# Antibody Fv design against a Lactobacillaceae phage protein

The target was a phage protein from Lactobacillaceae, possibly a single domain of it.

Target sequence: MNIKVNDKEFELNFGIGFLRELDKVAGVDVQGISMGMALTRTLPALKGWDMLALINALYCATHADNPRPSYDDVANAVGSQTDKQIEKLFTDVLAELKKSPVVRFSVNKLTQN

Starting Fv, numbered sequentially along each chain: VH: QVQLQESGPGLVAPSQSLSITCTVSGFSDKHQGDNWVRQPPGKGLEWLGMIIFFGRTFYNSALKSRLSISKDNSKSQVFLKMNSLHTDDTARYYCAREYGMILDYWGQGTTLTVSS VL: DIVLTQSPASLSASVGETVTITCRASGNIEFFLAWYQQKQGKSPQLLVYYILELEDGVPSRFSGSGSGTQYSLKINSLQPEDFGSYYCQHVDISSTTFGGGTKLEIK

Here is the predicted structure of the unmutated complex.
Amino acid sequence: MNIKVNDKEFELNFGIGFLRELDKVAGVDVQGISMGMALTRTLPALKGWDMLALINALYCATHADNPRPSYDDVANAVGSQTDKQIEKLFTDVLAELKKSPVVRFSVNKLTQN
Amino acid sequence: QVQLQESGPGLVAPSQSLSITCTVSGFSDKHQGDNWVRQPPGKGLEWLGMIIFFGRTFYNSALKSRLSISKDNSKSQVFLKMNSLHTDDTARYYCAREYGMILDYWGQGTTLTVSS
Amino acid sequence: DIVLTQSPASLSASVGETVTITCRASGNIEFFLAWYQQKQGKSPQLLVYYILELEDGVPSRFSGSGSGTQYSLKINSLQPEDFGSYYCQHVDISSTTFGGGTKLEIK
């Protein structure tokens, strides 16, 4: 999956680097220790059509691009799209997350006591 | 605190149409969508469809041809319309508000009886 | 579409017993599984969400568990107020599915 930002194509990567980036943006931090709870906040928000969750997920997925787009450039690229294009971005991101082995592994760990 | 209240006709003849209104009161900054769920007497819950905050609708595929969901944000109301009623549509109809992929607020429901 | 198969359909138990209700999913539901309690004549109420998270005010004798396609709601030390119907639920971006329900009756 790719996104276009400022007329440039960027490849999205939903692997371990994405999870690391997502924990920095959307994770829970208790007394300086990350709880690794970013997926339990981001996945429901994406499925609930939350625009900020979409922008965060797309930005975190650019972690392997060099040069990498800025957060604001990703946000502006999403904000310039039509409602139908934005709906497709949500469904495409969710589809990529569902295919990702590291996301599946992390989800399994979240369901354990 | 958010409260939901359904209102509808109660009794309708077969082949007619149903219109049920869900009135939402109270304040919440957490809102992703409003759902319609029905429950026939002595049976389980059946999801009918939903409308999300920017107006997109989704329907139970088995009922889609007979359903229409809309809303009026200025009145804080959500509407369910169902055409071509059958006696099997006799049920209690609920509206429920969604956040975080859960239905955390439910109305009391309104009973529809479809009888000739 | 995801199908949730709930078992048993009905269950009789005594106060103080431990009961387990199961929900099997036909596909990958990630962690989007919730449990609802419905007392007779009342609306459903959320008990558990994201498989194992208790809703505020729900007693700790309730617990959710599971992974993959198999999920459970456990009620330890059953109380008189716990009998009623229980439903598992999966929500996706464009749909919602309920299990068939489990009626918990006091013996």

None of these binders was made or assayed, so all structures and binding effects are computed predictions.

## 1. VL I93V

With VL I93V, the binder was predicted to hold the target more loosely than the starting Fv, which remained the working design. In CDR-L3, I93 had rested against target K47, W49 and L94 and formed a backbone hydrogen bond to W49. Valine is one carbon smaller and may have lacked the necessary reach, but the candidate could not be placed reliably on the target.

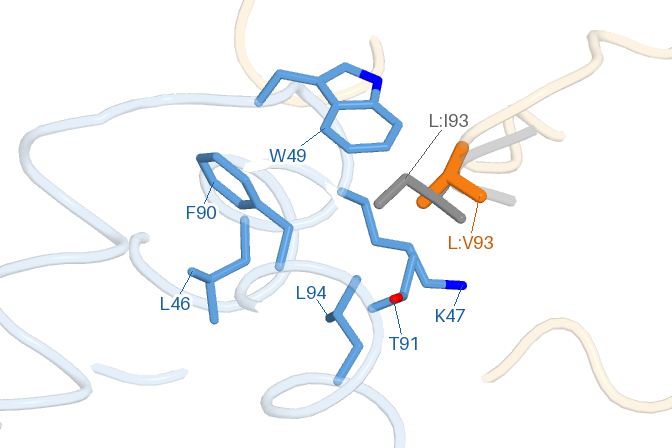
VL I93V near target K47, W49 and L94, with the old side chain in gray, the new one in orange and target residues in blue. Dashes in these pictures mark polar contacts in a single prediction; the text follows the consensus of the predictions, so the two can differ.

## 2. VH G100H/M101L

The binder with VH G100H/M101L was predicted to outbind the working design by a wide margin, and replaced it. In CDR-H3, G100 had only grazed target P44, whereas histidine lay against P44 and A45 and hydrogen-bonded to D50. VH L101 kept methionine's contacts with target P44 and K47. Elsewhere, VH Q32 gained target W49 and D50, VH F53 gained M51, and VL L52 lost T111. Filling empty space with a hydrogen-bonding ring plausibly helped, although neither mutation was tried alone.

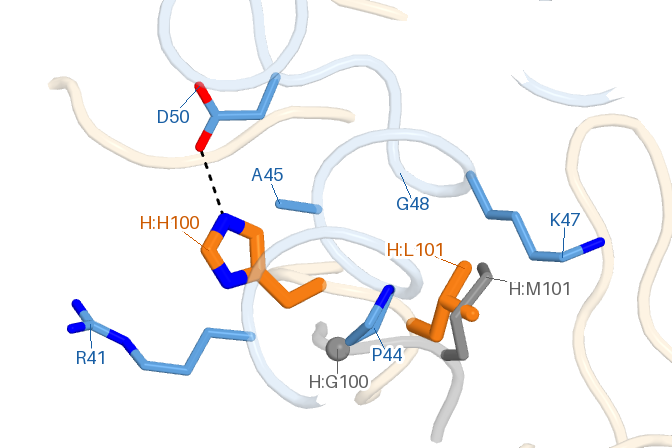
VH G100H/M101L beside target P44, A45, K47 and D50.

## 3. VH F58E/VL F32Y

Following VH F58E/VL F32Y, the binder was expected to bind less tightly, and both mutations were dropped. VH F58 in CDR-H2 had leaned on target W49, while glutamate found no lasting partner. In CDR-L1, VL Y32 kept target P44 and K47 but lost L43. VH R56 picked up target W49, yet VL I93 lost its backbone hydrogen bond to that residue and its packing with K47 and L94. Removing an aromatic neighbor of the tryptophan may have been costly, but the added hydroxyl could also have contributed.

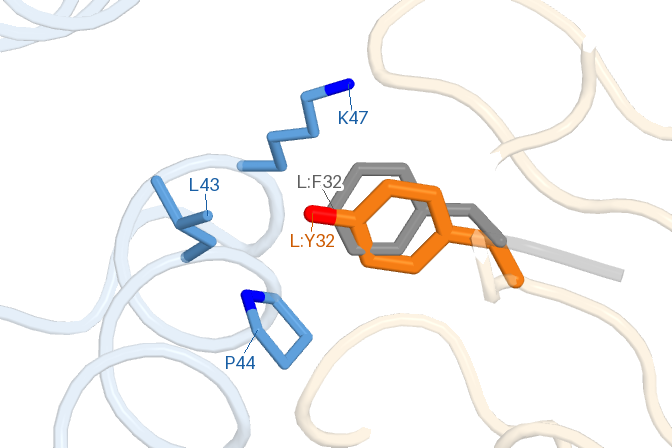
VL F32Y beside target L43, P44 and K47.

## 4. VH F54N

With VH F54N, modelled binding was much looser, so the working design stood. F54 in CDR-H2 had covered target W49, D83 and E87. The asparagine candidate had no trustworthy bound arrangement, leaving its contacts unknown. A small polar amide probably could not replace the ring's broad nonpolar surface.

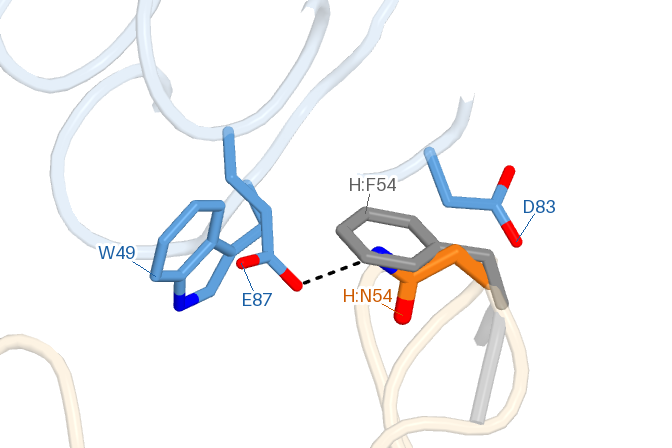
VH F54N with target W49, D83 and E87.

## 5. VH I52V/F54P

The binder with VH I52V/F54P was predicted to fall far short of the working design and was set aside. VH V52 still met target W49, as isoleucine had, but VH P54 kept only D83, losing W49 and E87. The binder also shifted, parting VH Q32 from target W49, VH R56 from its packing on E87, and VL I93 from L94. Proline's small ring and constrained backbone may have disturbed CDR-H2, though valine's share was not separated.

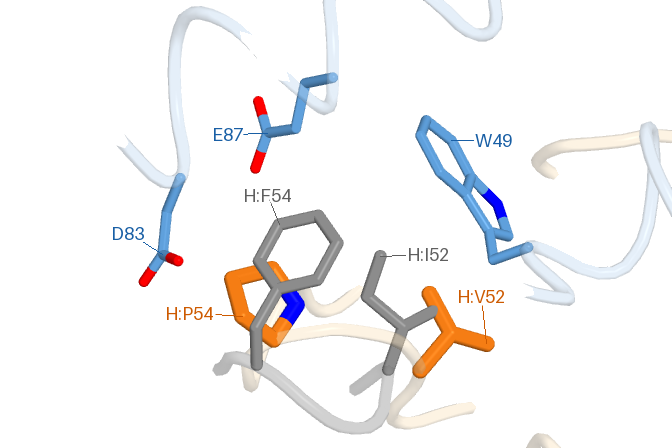
VH I52V/F54P with target W49, D83 and E87.

## 6. VH G33L

Following VH G33L, the binder was expected to bind more tightly, and the mutation was carried forward. This CDR-H1 glycine had made no stable target contact, while leucine reached target G48 and W49. VH H31 gained target D50 as VH Q32 let go of W49 and D50. The likely benefit was extra nonpolar cover for the target's tryptophan loop.

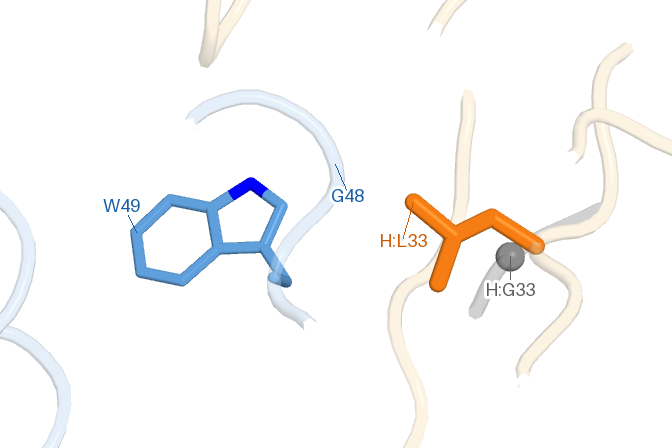
VH G33L beside target G48 and W49.

## 7. VH F53W

With VH F53W, predicted binding was about the same, and the working design kept phenylalanine. F53 in CDR-H2 had touched target W49 and M51. Tryptophan retained M51, reached I86 and exchanged the W49 packing for a hydrogen bond to its backbone. These gains and losses apparently balanced.

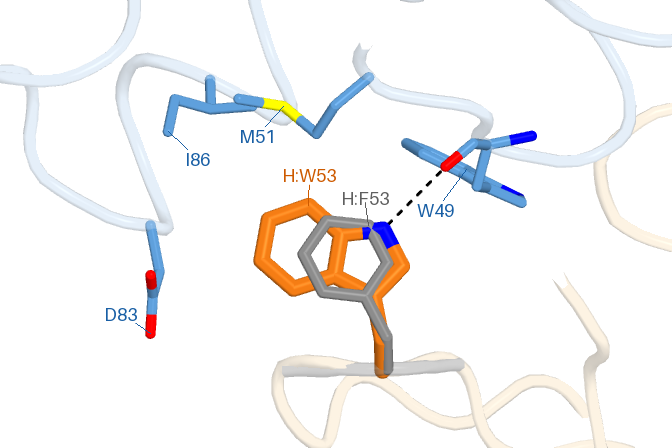
VH F53W among target W49, M51, D83 and I86.

## 8. VL Y50F/E53Y

The binder with VL Y50F/E53Y was predicted to underperform the working design and was not kept. In CDR-L2, F50 sat on target P44 just as tyrosine had. VL E53 had lacked a steady target partner, and its replacement only brushed target M37. The contacts did not explain the decline.

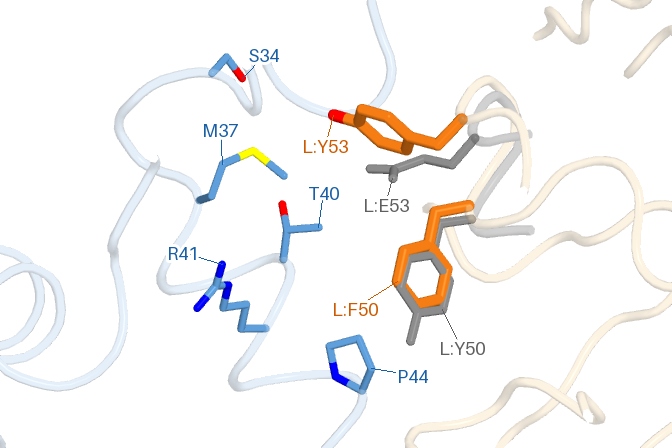
VL Y50F/E53Y near target M37, R41 and P44.

## 9. VL V91S

Following VL V91S, the binder was expected to bind more tightly, and it became the working design. Neither valine nor serine at this CDR-L3 position touched the target consistently, so the contacts offered no explanation. An indirect effect on loop shape was one possibility.

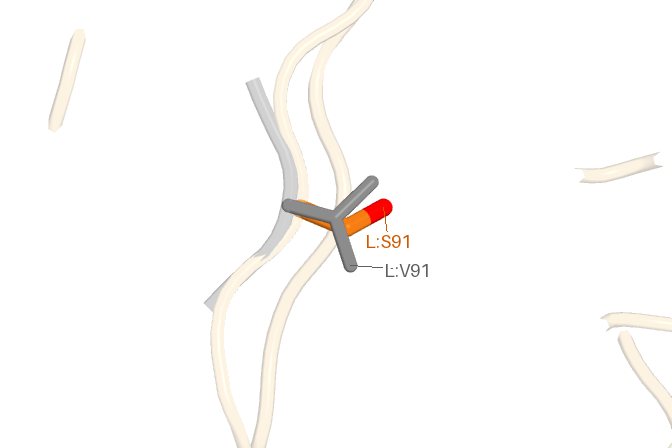
VL V91S, with no target residue near enough to be drawn.

## 10. VL D92Q

With VL D92Q, the binder was predicted to bind more loosely, so aspartate stayed. D92 in CDR-L3 had packed against target K47 and formed a salt bridge with it, whereas neutral glutamine hardly reached the lysine. Losing the charge pair probably outweighed a contact gained between VH F54 and target W49.

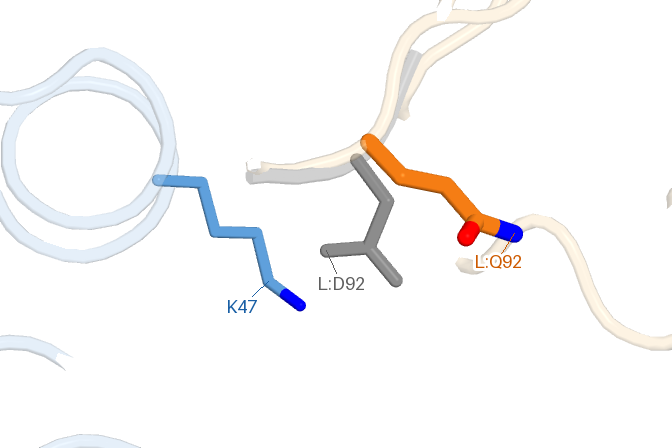
VL D92Q beside target K47.

## 11. VH L101M/VL D92K

The binder with VH L101M/VL D92K was predicted to trail the working design by a large margin and was discarded. VH L101 had contacted target P44 and K47, and VL D92 had paired with that lysine. No dependable complex emerged for the candidate. Since the starting Fv had accommodated VH M101, repulsion between VL K92 and target K47 seemed the likelier cause, though it was not isolated.

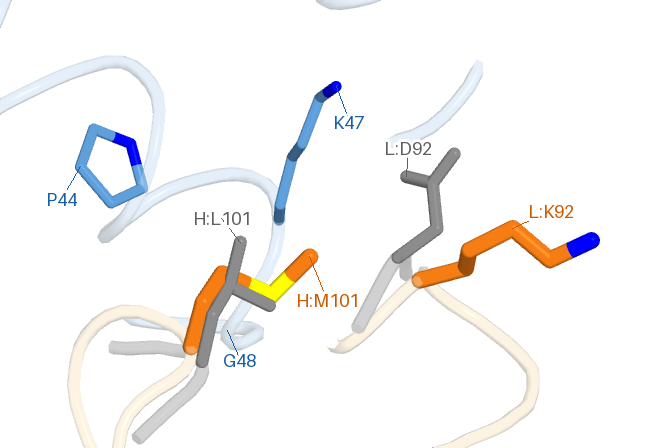
VH L101M/VL D92K with target P44, K47 and G48.

## 12. VH F54I/VL F31Y

Following VH F54I/VL F31Y, the binder was expected to bind about as tightly as the working design, which stayed unchanged. VH I54 preserved the packing with target D83 and E87 that phenylalanine made at this stage. In CDR-L1, VL Y31 kept target T40 and P44, traded L43 for T111 and hydrogen-bonded to the T40 backbone. VH F53 also gained target F90. A bulky aliphatic side chain may therefore suffice at VH 54, unless the two mutations offset each other.

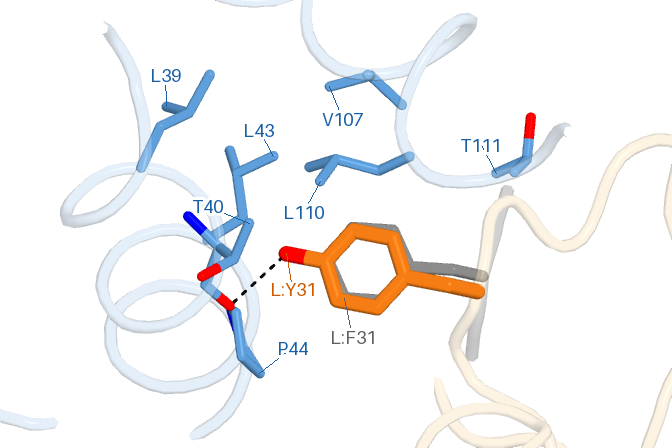
VL F31Y among target T40, L43, P44 and T111.

## 13. VH F53E

With VH F53E, modelled binding resembled that of the working design, and the mutation was not adopted. Phenylalanine had lain against target W49 and M51, while glutamate merely skimmed M51. Neighboring VH F54 gained target M51 and I86 and lost E87, perhaps compensating for the missing ring.

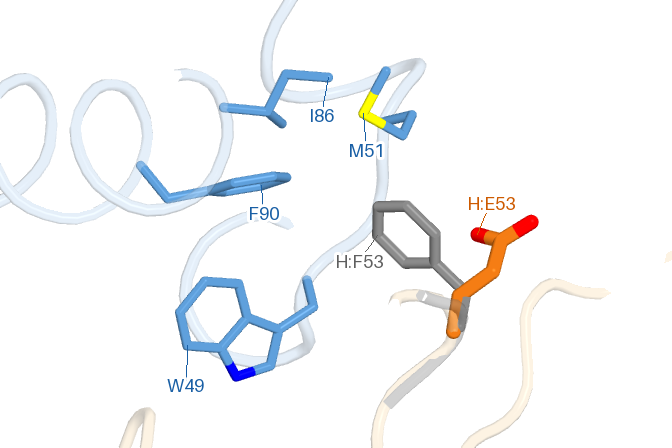
VH F53E near target W49, M51, I86 and F90.

## 14. VL I93E

The binder with VL I93E was predicted to roughly match the working design, so isoleucine remained. Glutamate lost target L94 but preserved the packing with K47 and W49 and the backbone hydrogen bond to W49. It formed a salt bridge with target K47 while VL D92 lost its own, suggesting an exchange with no net gain. Given the earlier valine result, reach may have mattered more here than hydrophobicity.

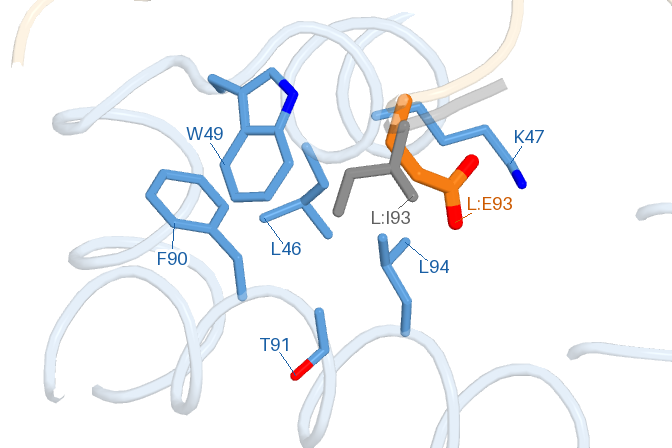
VL I93E near target K47, W49 and L94.

## 15. VH I52E

Following VH I52E, the binder was expected to bind far less tightly, and the mutation was rejected. I52 in CDR-H2 had pressed against target W49, and the candidate's position on the target could not be established. Burying a carboxylate against the indole ring was probably unfavorable.

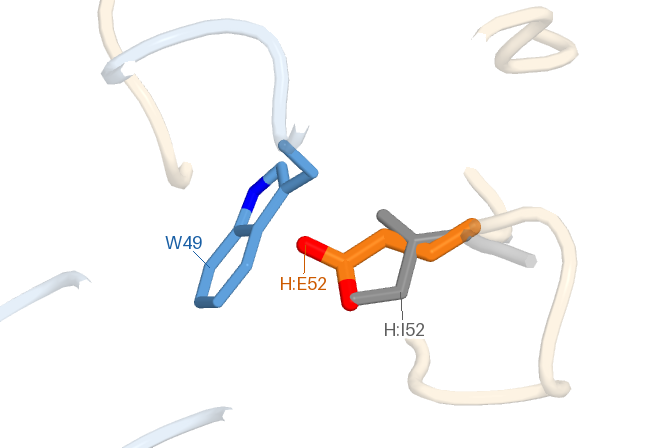
VH I52E laid onto the earlier design's pose, beside target W49.

## 16. VH H31S/I52T

The binder with VH H31S/I52T was predicted to underperform the working design and was not retained. H31 in CDR-H1 had contacted target W49 and D50 and hydrogen-bonded to the W49 backbone, while serine kept only D50. VH T52 still touched target W49, but VH F53 no longer did. Thinner packing around the tryptophan was a plausible cause, attributable to neither mutation alone.

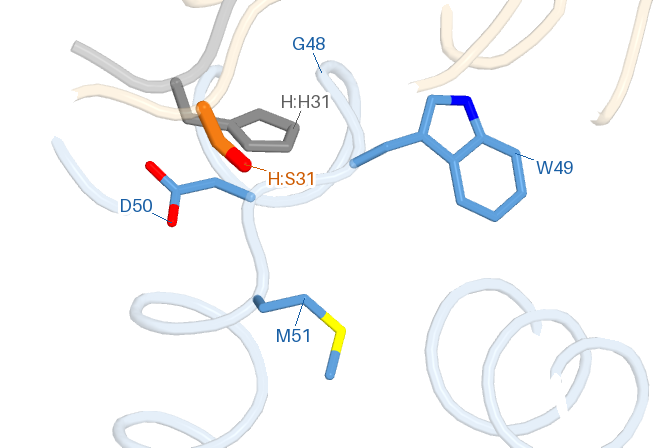
VH H31S near target G48, W49, D50 and M51.

## Final design

The best design carried VH G33L/G100H/M101L and VL V91S. It was predicted to bind far more tightly than the starting Fv, with a confidently modelled interface.

Final sequence: VH: QVQLQESGPGLVAPSQSLSITCTVSGFSDKHQLDNWVRQPPGKGLEWLGMIIFFGRTFYNSALKSRLSISKDNSKSQVFLKMNSLHTDDTARYYCAREYHLILDYWGQGTTLTVSS VL: DIVLTQSPASLSASVGETVTITCRASGNIEFFLAWYQQKQGKSPQLLVYYILELEDGVPSRFSGSGSGTQYSLKINSLQPEDFGSYYCQHSDISSTTFGGGTKLEIK

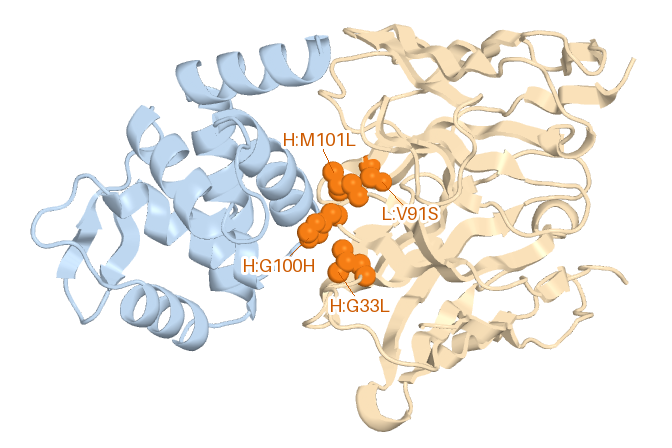
The whole final complex, with the target in pale blue, the binder in pale orange and the side chains that differ from the start as orange spheres.

## What this target wants from a binder

The predictions favored a largely nonpolar enclosure for target W49, built from VH L33, I52 and F58 and VL I93, with VH H31 hydrogen-bonding to its backbone. Around target P44, they favored the aromatic VL F31, F32 and Y50 alongside VH L101 and H100, whose polar ring also engaged target D50. Charges were best matched by acidic VL E30 and D92 at target K47, and basic VH R56 at target E87.

VH 54 appeared to need nonpolar bulk, and VL 91 did better with serine than valine. VH 53 tolerated tryptophan or glutamate, and VL 93 tolerated glutamate. The predictions argued against removing or reversing the charge at VL 92, placing an acid at VH 52, putting a small polar residue at VH 54, or shortening VL 93 to valine.